# A minibinder against an NAD(P)H-dependent FMN reductase from Demequina

The target was an NAD(P)H-dependent FMN reductase from Demequina, or possibly one domain of it.

Target sequence: MDTSGLRIGVILGSTRPRRRGESVAAWVMGQVGERDARYDLIDLRDHPLPLLDEPASASTGRYEHAHTQEWAATIARYDAFVIVCPEYNHGLPAALKNAVDYLWAEWLDKAAATVSYGNGGGQRSAEHLRNVLSAVGIAHVRPQVTLYNRDDFDGYTVTPNEHHLHGLEGMLGDLELWAAAMREVRAARES

Starting minibinder, 64 residues: SEEELREALIEFVRENYEEFLKQGALPSAQFLIKNGIGPSPKQIESDIEFLADDMLKAILKKMR

The site combined a target helix presenting small and nonpolar side chains (Ala25, Ala26, Met29, Gly30), an acidic loop (Glu34, Asp36) and a strand running through Arg38 and Leu41. The binder's second helix lay against the target helix, while its third met the loop, the strand and target Arg77.

All structures and outcomes here were predicted by computation, and none was measured in an assay.

## p.Gln43Phe and p.Ser46Asp

Of the two, the starting design and the p.Gln43Phe/p.Ser46Asp mutant, the better predicted binder was the starting design, by far. In the binder's third helix, Gln43 had rested on target Gly33, whereas phenylalanine lay against Met29 and Arg38. Binder Ser46 had hydrogen-bonded to Arg38, which aspartate merely touched. Nearby, binder Lys42 lost its hydrogen bond and salt bridge to the acidic loop, a cost that may have outweighed the new packing.

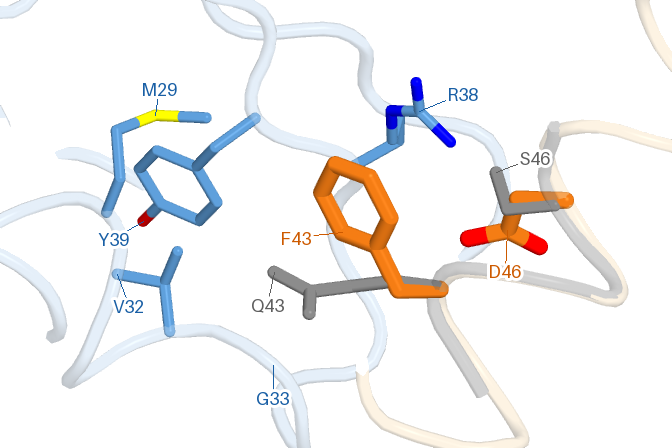
Replacements p.Gln43Phe and p.Ser46Asp near target Met29, Gly33 and Arg38, with old side chains gray, new ones orange and target residues blue. Each close-up shows one of several predicted models, with close polar atoms joined by dashes; the text goes by what most predictions agree on, which may be fewer bonds.

## p.Gln43Met and p.Asp54Gln

In the p.Gln43Met/p.Asp54Gln mutant, the predicted interaction was greatly weakened. Methionine exchanged contact with target Gly33 for Met29. Farther along the third helix, neutral glutamine gave up the salt bridge from Asp54 to target Arg77 and found no steady partner. Binder Asp47 also lost its bridge to target Arg38, although binder Glu49 formed one. Poorer charge pairing was a plausible cause.

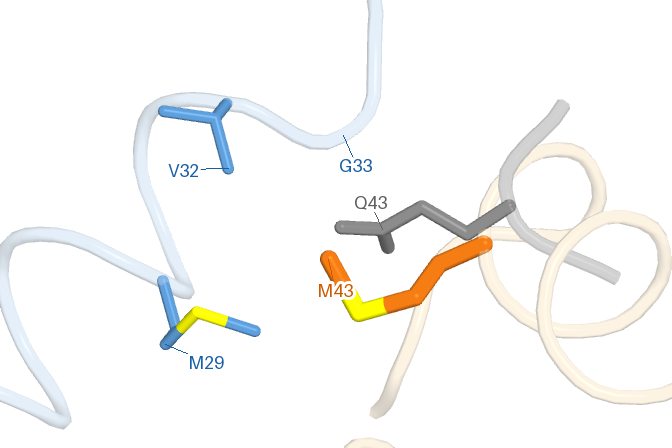
Replacement p.Gln43Met beside target Met29, Val32 and Gly33.

## p.Asn35Ile and p.Asp47Gln

With p.Asn35Ile and p.Asp47Gln, the target was expected to be held much more weakly. Isoleucine, in the second helix, touched target Ala26 as asparagine had. In the third helix, glutamine traded the salt bridge with target Arg38 for a hydrogen bond to Asp40. Binder Glu49 again took up Arg38, but binder Ser46 lost a hydrogen bond to it, and packing against target Met29 and Gly30 thinned. Either replacement could have been responsible.

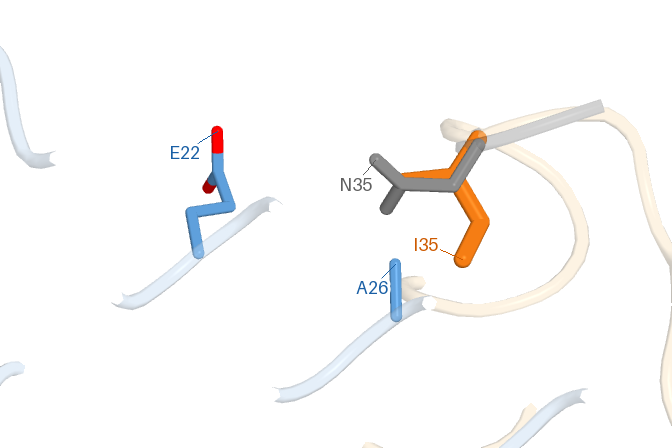
Replacement p.Asn35Ile beside target Glu22 and Ala26.

## p.Phe31Lys and p.Phe50Asp

For p.Phe31Lys with p.Phe50Asp, modelled binding deteriorated sharply relative to the running best. Phe31, in the binder's second helix, had nestled among target Glu22, Ala25, Ala26, Met29 and Leu41. Lysine left the alanines and methionine and paired with target Asp43 and Asp46, close to the like-charged Arg19. In the third helix, Phe50 had lain against target Arg7, Arg38 and Arg77; aspartate bridged to Arg77 but approached the acidic Asp40. The new salt bridges apparently could not repay lost aromatic packing and added repulsion.

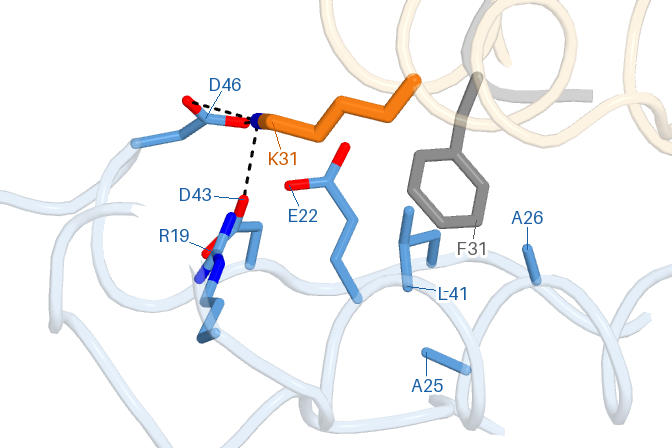
Replacement p.Phe31Lys among target Arg19, Glu22, Leu41, Asp43 and Asp46.

## p.Phe31Glu and p.Leu32Val

When p.Phe31Glu and p.Leu32Val were made, binding was predicted to be far poorer. The mutant could not be placed reliably on the target, so its contacts were unknown. Binder Phe31 had covered a largely nonpolar patch, with Leu32 beside it on target Met29. A carboxylate would probably be costly to bury there, next to target Glu22, and valine offered less reach than leucine.

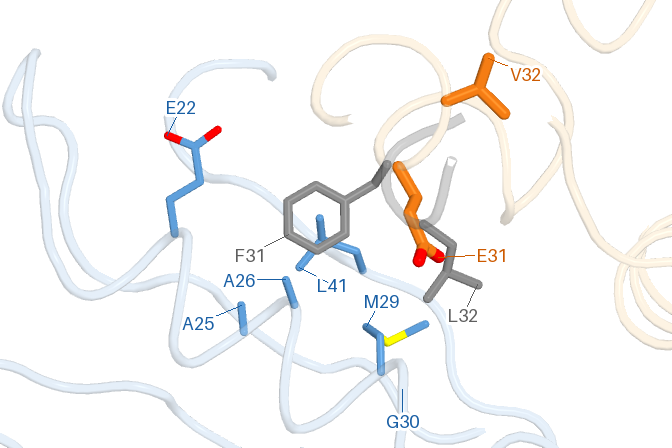
Replacements p.Phe31Glu and p.Leu32Val with target Glu22, Ala25, Ala26, Met29 and Leu41.

## p.Leu21Lys and p.Lys42Glu

The computed interface for p.Leu21Lys with p.Lys42Glu was much worse than that of the running best. Leu21, in the binder's first helix, had made no lasting target contact. Lys42, in the third, had hydrogen-bonded to the backbone of target Glu34 and paired with Asp36. No dependable binding geometry emerged, plausibly because the charge facing the acidic loop had been reversed.

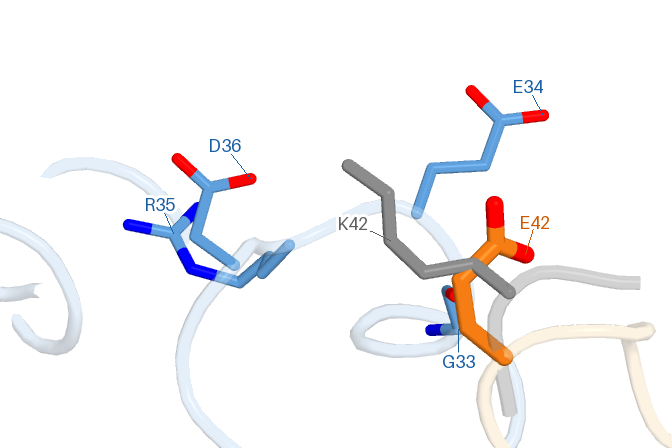
Replacement p.Lys42Glu with target Gly33, Glu34, Arg35 and Asp36.

## p.Lys42Glu and p.Gln43Ala

Between the running best and the p.Lys42Glu/p.Gln43Ala mutant, the prediction strongly favored the running best. Where lysine had bonded to the loop, glutamate sat near the like charge of target Glu34. Alanine only grazed target Gly33, on which glutamine had rested, and binder Ser40 lost its hold on that glycine. Repulsion may have loosened this whole edge of the interface.

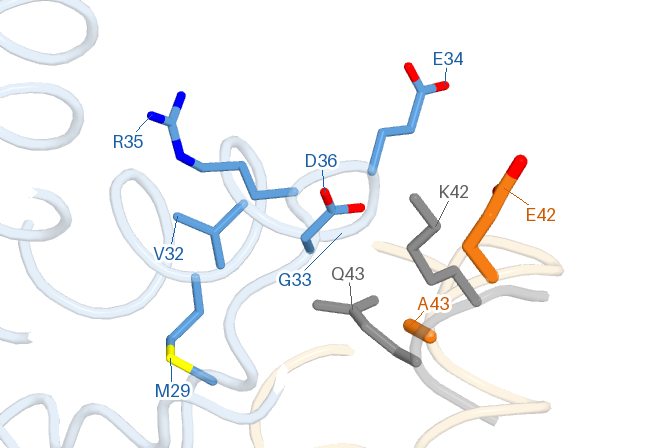
Replacements p.Lys42Glu and p.Gln43Ala near target Met29, Gly33, Glu34 and Asp36.

## p.Phe20Leu and p.Lys42Glu

In the p.Phe20Leu/p.Lys42Glu mutant, the modelled interaction was severely weakened. Position 20, in the first helix, had no steady target partner before or after. Binder Glu42 kept none of lysine's loop contacts, and Ser40 again let go of target Gly33. Although p.Lys42Glu was not tested alone, similar losses with different companions pointed to the charge reversal.

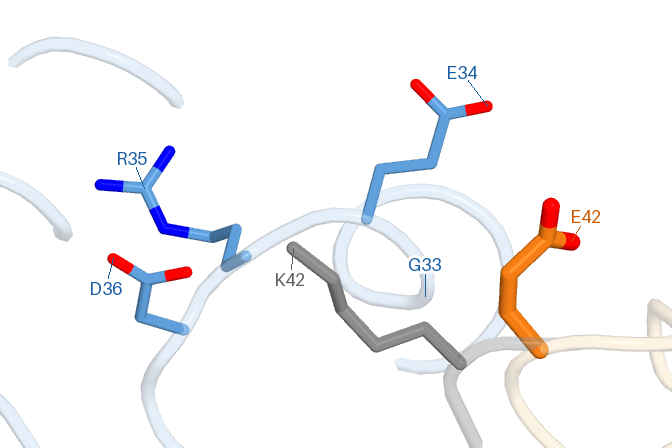
Replacement p.Lys42Glu and the target loop from Gly33 to Asp36.

## p.Ser46Trp and p.Phe50Arg

With p.Ser46Trp and p.Phe50Arg, the target was expected to be held more tightly, and this mutant displaced the starting design as the running best. Tryptophan kept the backbone hydrogen bond to target Arg38 and spread its broad ring over Ala37, Arg38 and Tyr39. Arginine gave up phenylalanine's packing against the target arginines to lie on Asp40 and hydrogen-bond to the backbone of Leu41, despite the nearby positive charge of Arg77. Binder Glu49 took over the Arg38 salt bridge from Asp47, and binder Asn35 gained a hydrogen bond to target Glu22. Fuller engagement of the strand probably helped, though the credit could not be divided.

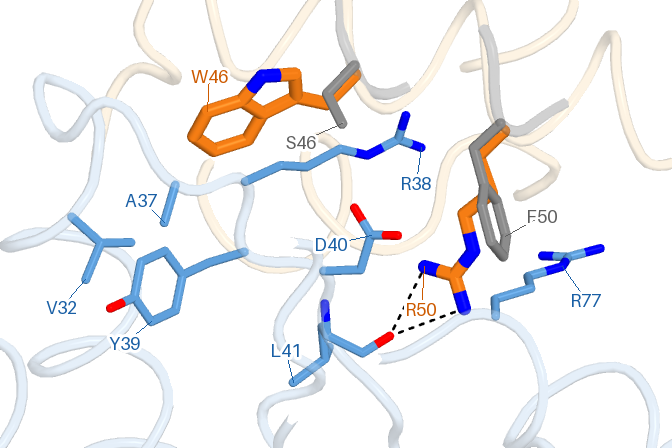
Replacements p.Ser46Trp and p.Phe50Arg near target Ala37 to Leu41 and Arg77, with the old binder laid onto the new pose.

## p.Asn35His and p.Lys57Arg

For p.Asn35His with p.Lys57Arg, predicted binding improved, and both were carried forward. Histidine preserved asparagine's hydrogen bond to target Glu22 and its contact with Ala26, while adding packing against Glu22. In the third helix, Lys57 had stood near the like-charged target Arg77; arginine instead paired with Glu70 and rested on Ala73. The closer fit, the better charge pairing or both may have contributed.

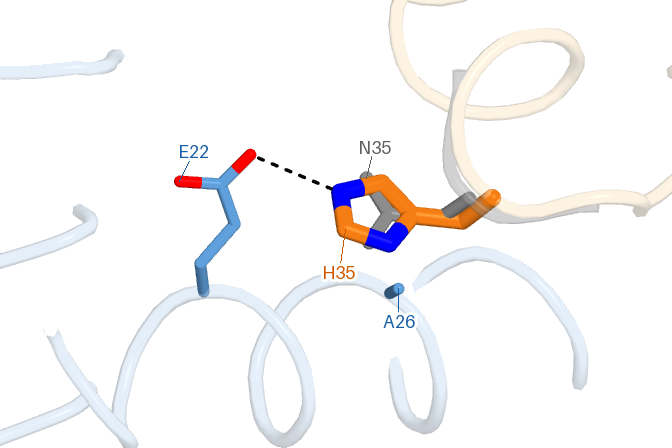
Replacement p.Asn35His beside target Glu22 and Ala26.

## p.Ser28Gly and p.Glu49Gly

When p.Ser28Gly and p.Glu49Gly were made, binding was predicted to be far poorer. The second helix lost the hydrogen bond from Ser28 to the backbone of target Leu41, and the third lost the bridge from Glu49 to target Arg38. Neither glycine made a steady contact, and binder Arg57 parted from target Glu70. Glycine's flexibility may also have destabilized both helices.

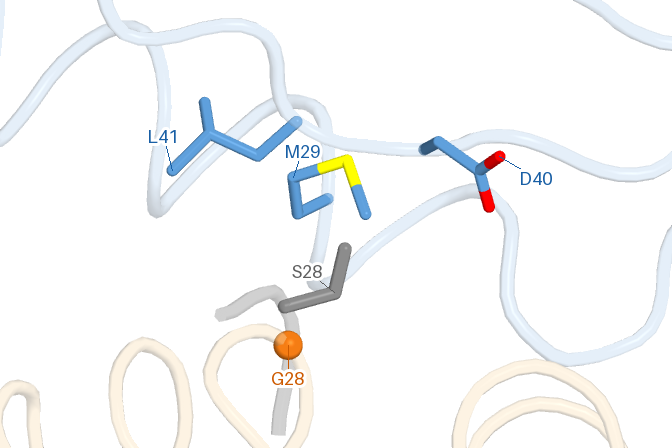
Replacement p.Ser28Gly near target Met29, Asp40 and Leu41.

## p.Trp46Ala and p.Arg57Lys

The computed interface for p.Trp46Ala with p.Arg57Lys was worse than that of the running best. Alanine still touched target Arg38, but the backbone hydrogen bond and the contacts with Ala37 and Tyr39 were gone. Lysine lost the bridge to target Glu70 and only brushed Ala73. The result suggested that size and reach mattered at one or both positions.

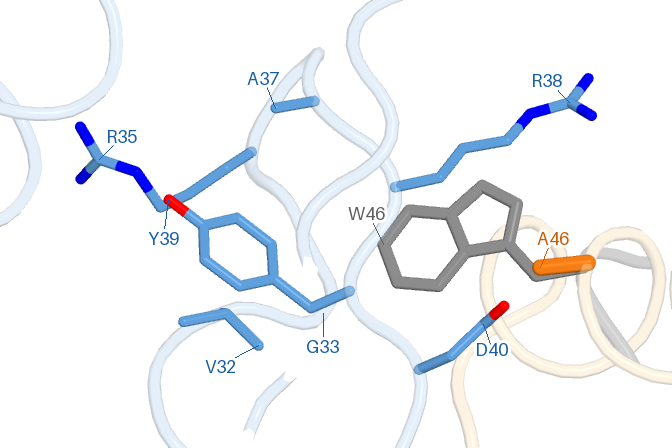
Replacement p.Trp46Ala beside target Ala37, Arg38 and Tyr39.

## p.Ser28Ala and p.Lys42Glu

Of the running best and the p.Ser28Ala/p.Lys42Glu mutant, the running best was much the better predicted binder. The mutant's placement was too uncertain to assign contacts. Alanine lacked a hydroxyl for the backbone of target Leu41, and glutamate was ill suited to inherit lysine's bonds to the Glu34 and Arg35 backbone or its bridge to Asp36. Both polar anchors were probably compromised.

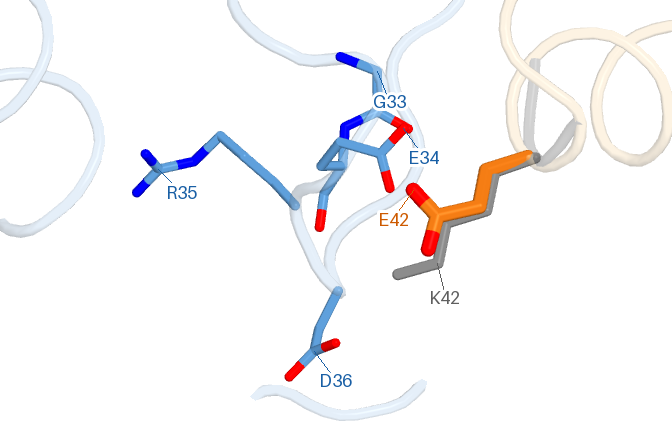
Replacement p.Lys42Glu near target Glu34, Arg35 and Asp36, with the mutant laid onto the earlier design's pose.

## p.Ala25Lys and p.Pro27Arg

In the p.Ala25Lys/p.Pro27Arg mutant, the predicted interaction was strengthened, and both replacements were kept. Binder position 25, in a loop, had no steady target contact with either side chain. In the second helix, Pro27 had scarcely reached target Leu41, whereas arginine formed a salt bridge with Asp46. That bridge was the likeliest explanation, although an indirect effect of the lysine could not be excluded.

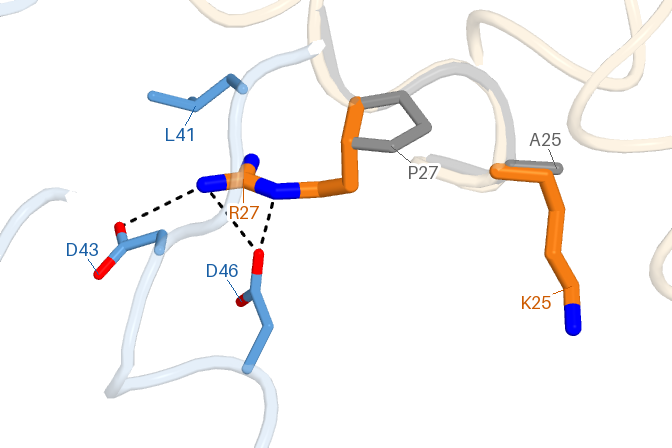
Replacements p.Ala25Lys and p.Pro27Arg with target Leu41, Asp43 and Asp46.

## p.His35Lys and p.Arg50Trp

With p.His35Lys and p.Arg50Trp, the target was expected to be held far more weakly. Lysine kept histidine's packing and replaced its hydrogen bond to target Glu22 with a salt bridge, but binder Lys34 lost its own bridge to that residue. Tryptophan lay against target Arg77, abandoning arginine's contacts with Asp40 and the Leu41 backbone. Competition for Glu22 and release of the strand may both have played a part.

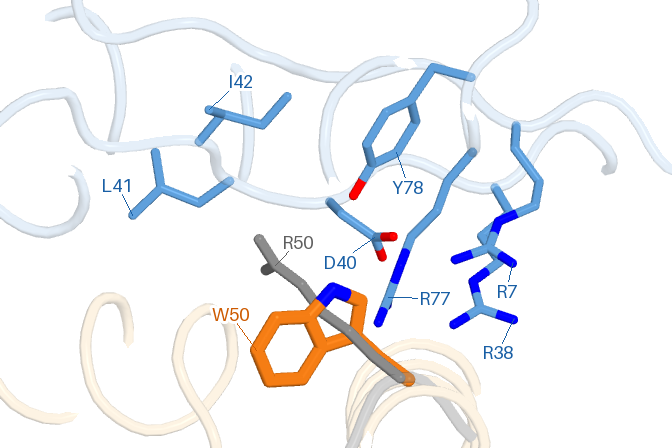
Replacement p.Arg50Trp among target Arg38, Asp40, Leu41 and Arg77.

## The resulting design and what the target favored

The best design carried p.Ala25Lys, p.Pro27Arg, p.Asn35His, p.Ser46Trp, p.Phe50Arg and p.Lys57Arg. It was predicted to bind far better than the starting design, with a confidently modelled interface.

Final sequence: SEEELREALIEFVRENYEEFLKQGKLRSAQFLIKHGIGPSPKQIEWDIERLADDMLRAILKKMR

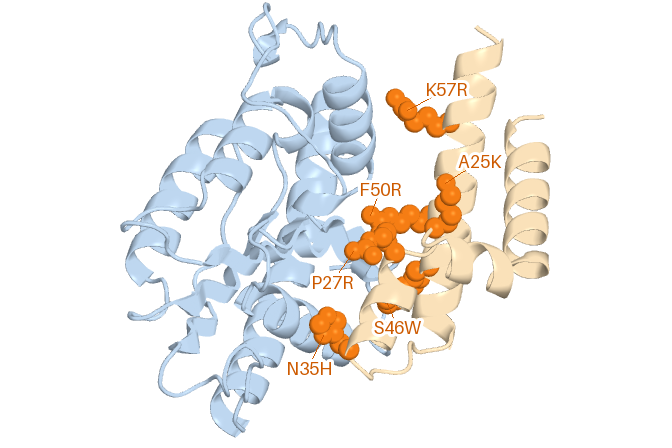
The final complex, with the target pale blue, the binder pale orange and side chains that differ from the start as orange spheres.

On the binder's second helix, the predictions favored aromatic Phe31 and aliphatic Leu32 over the target's nonpolar patch. Polar partners flanked them: Arg27 for target Asp46, Ser28 for the Leu41 backbone, and Lys34 and His35 for Glu22.

On the third helix, they favored positive Lys42 at the acidic loop, polar Gln43 beside it, a broad ring at 46 over the strand, and Arg50 as a long hydrogen-bond donor to the strand's backbone. Binder Glu49, Asp53 and Asp54 matched target Arg38, Arg7 and Arg77, respectively, and binder Arg57 reached target Glu70.

The predictions disfavored mutants with glutamate at binder position 42, a charge at 31, a nonpolar residue at 43, aspartate or tryptophan at 50, or no hydroxyl at 28. Because replacements always came in pairs, each single-position preference remained an inference, the best supported being to avoid a negative charge opposite the acidic loop.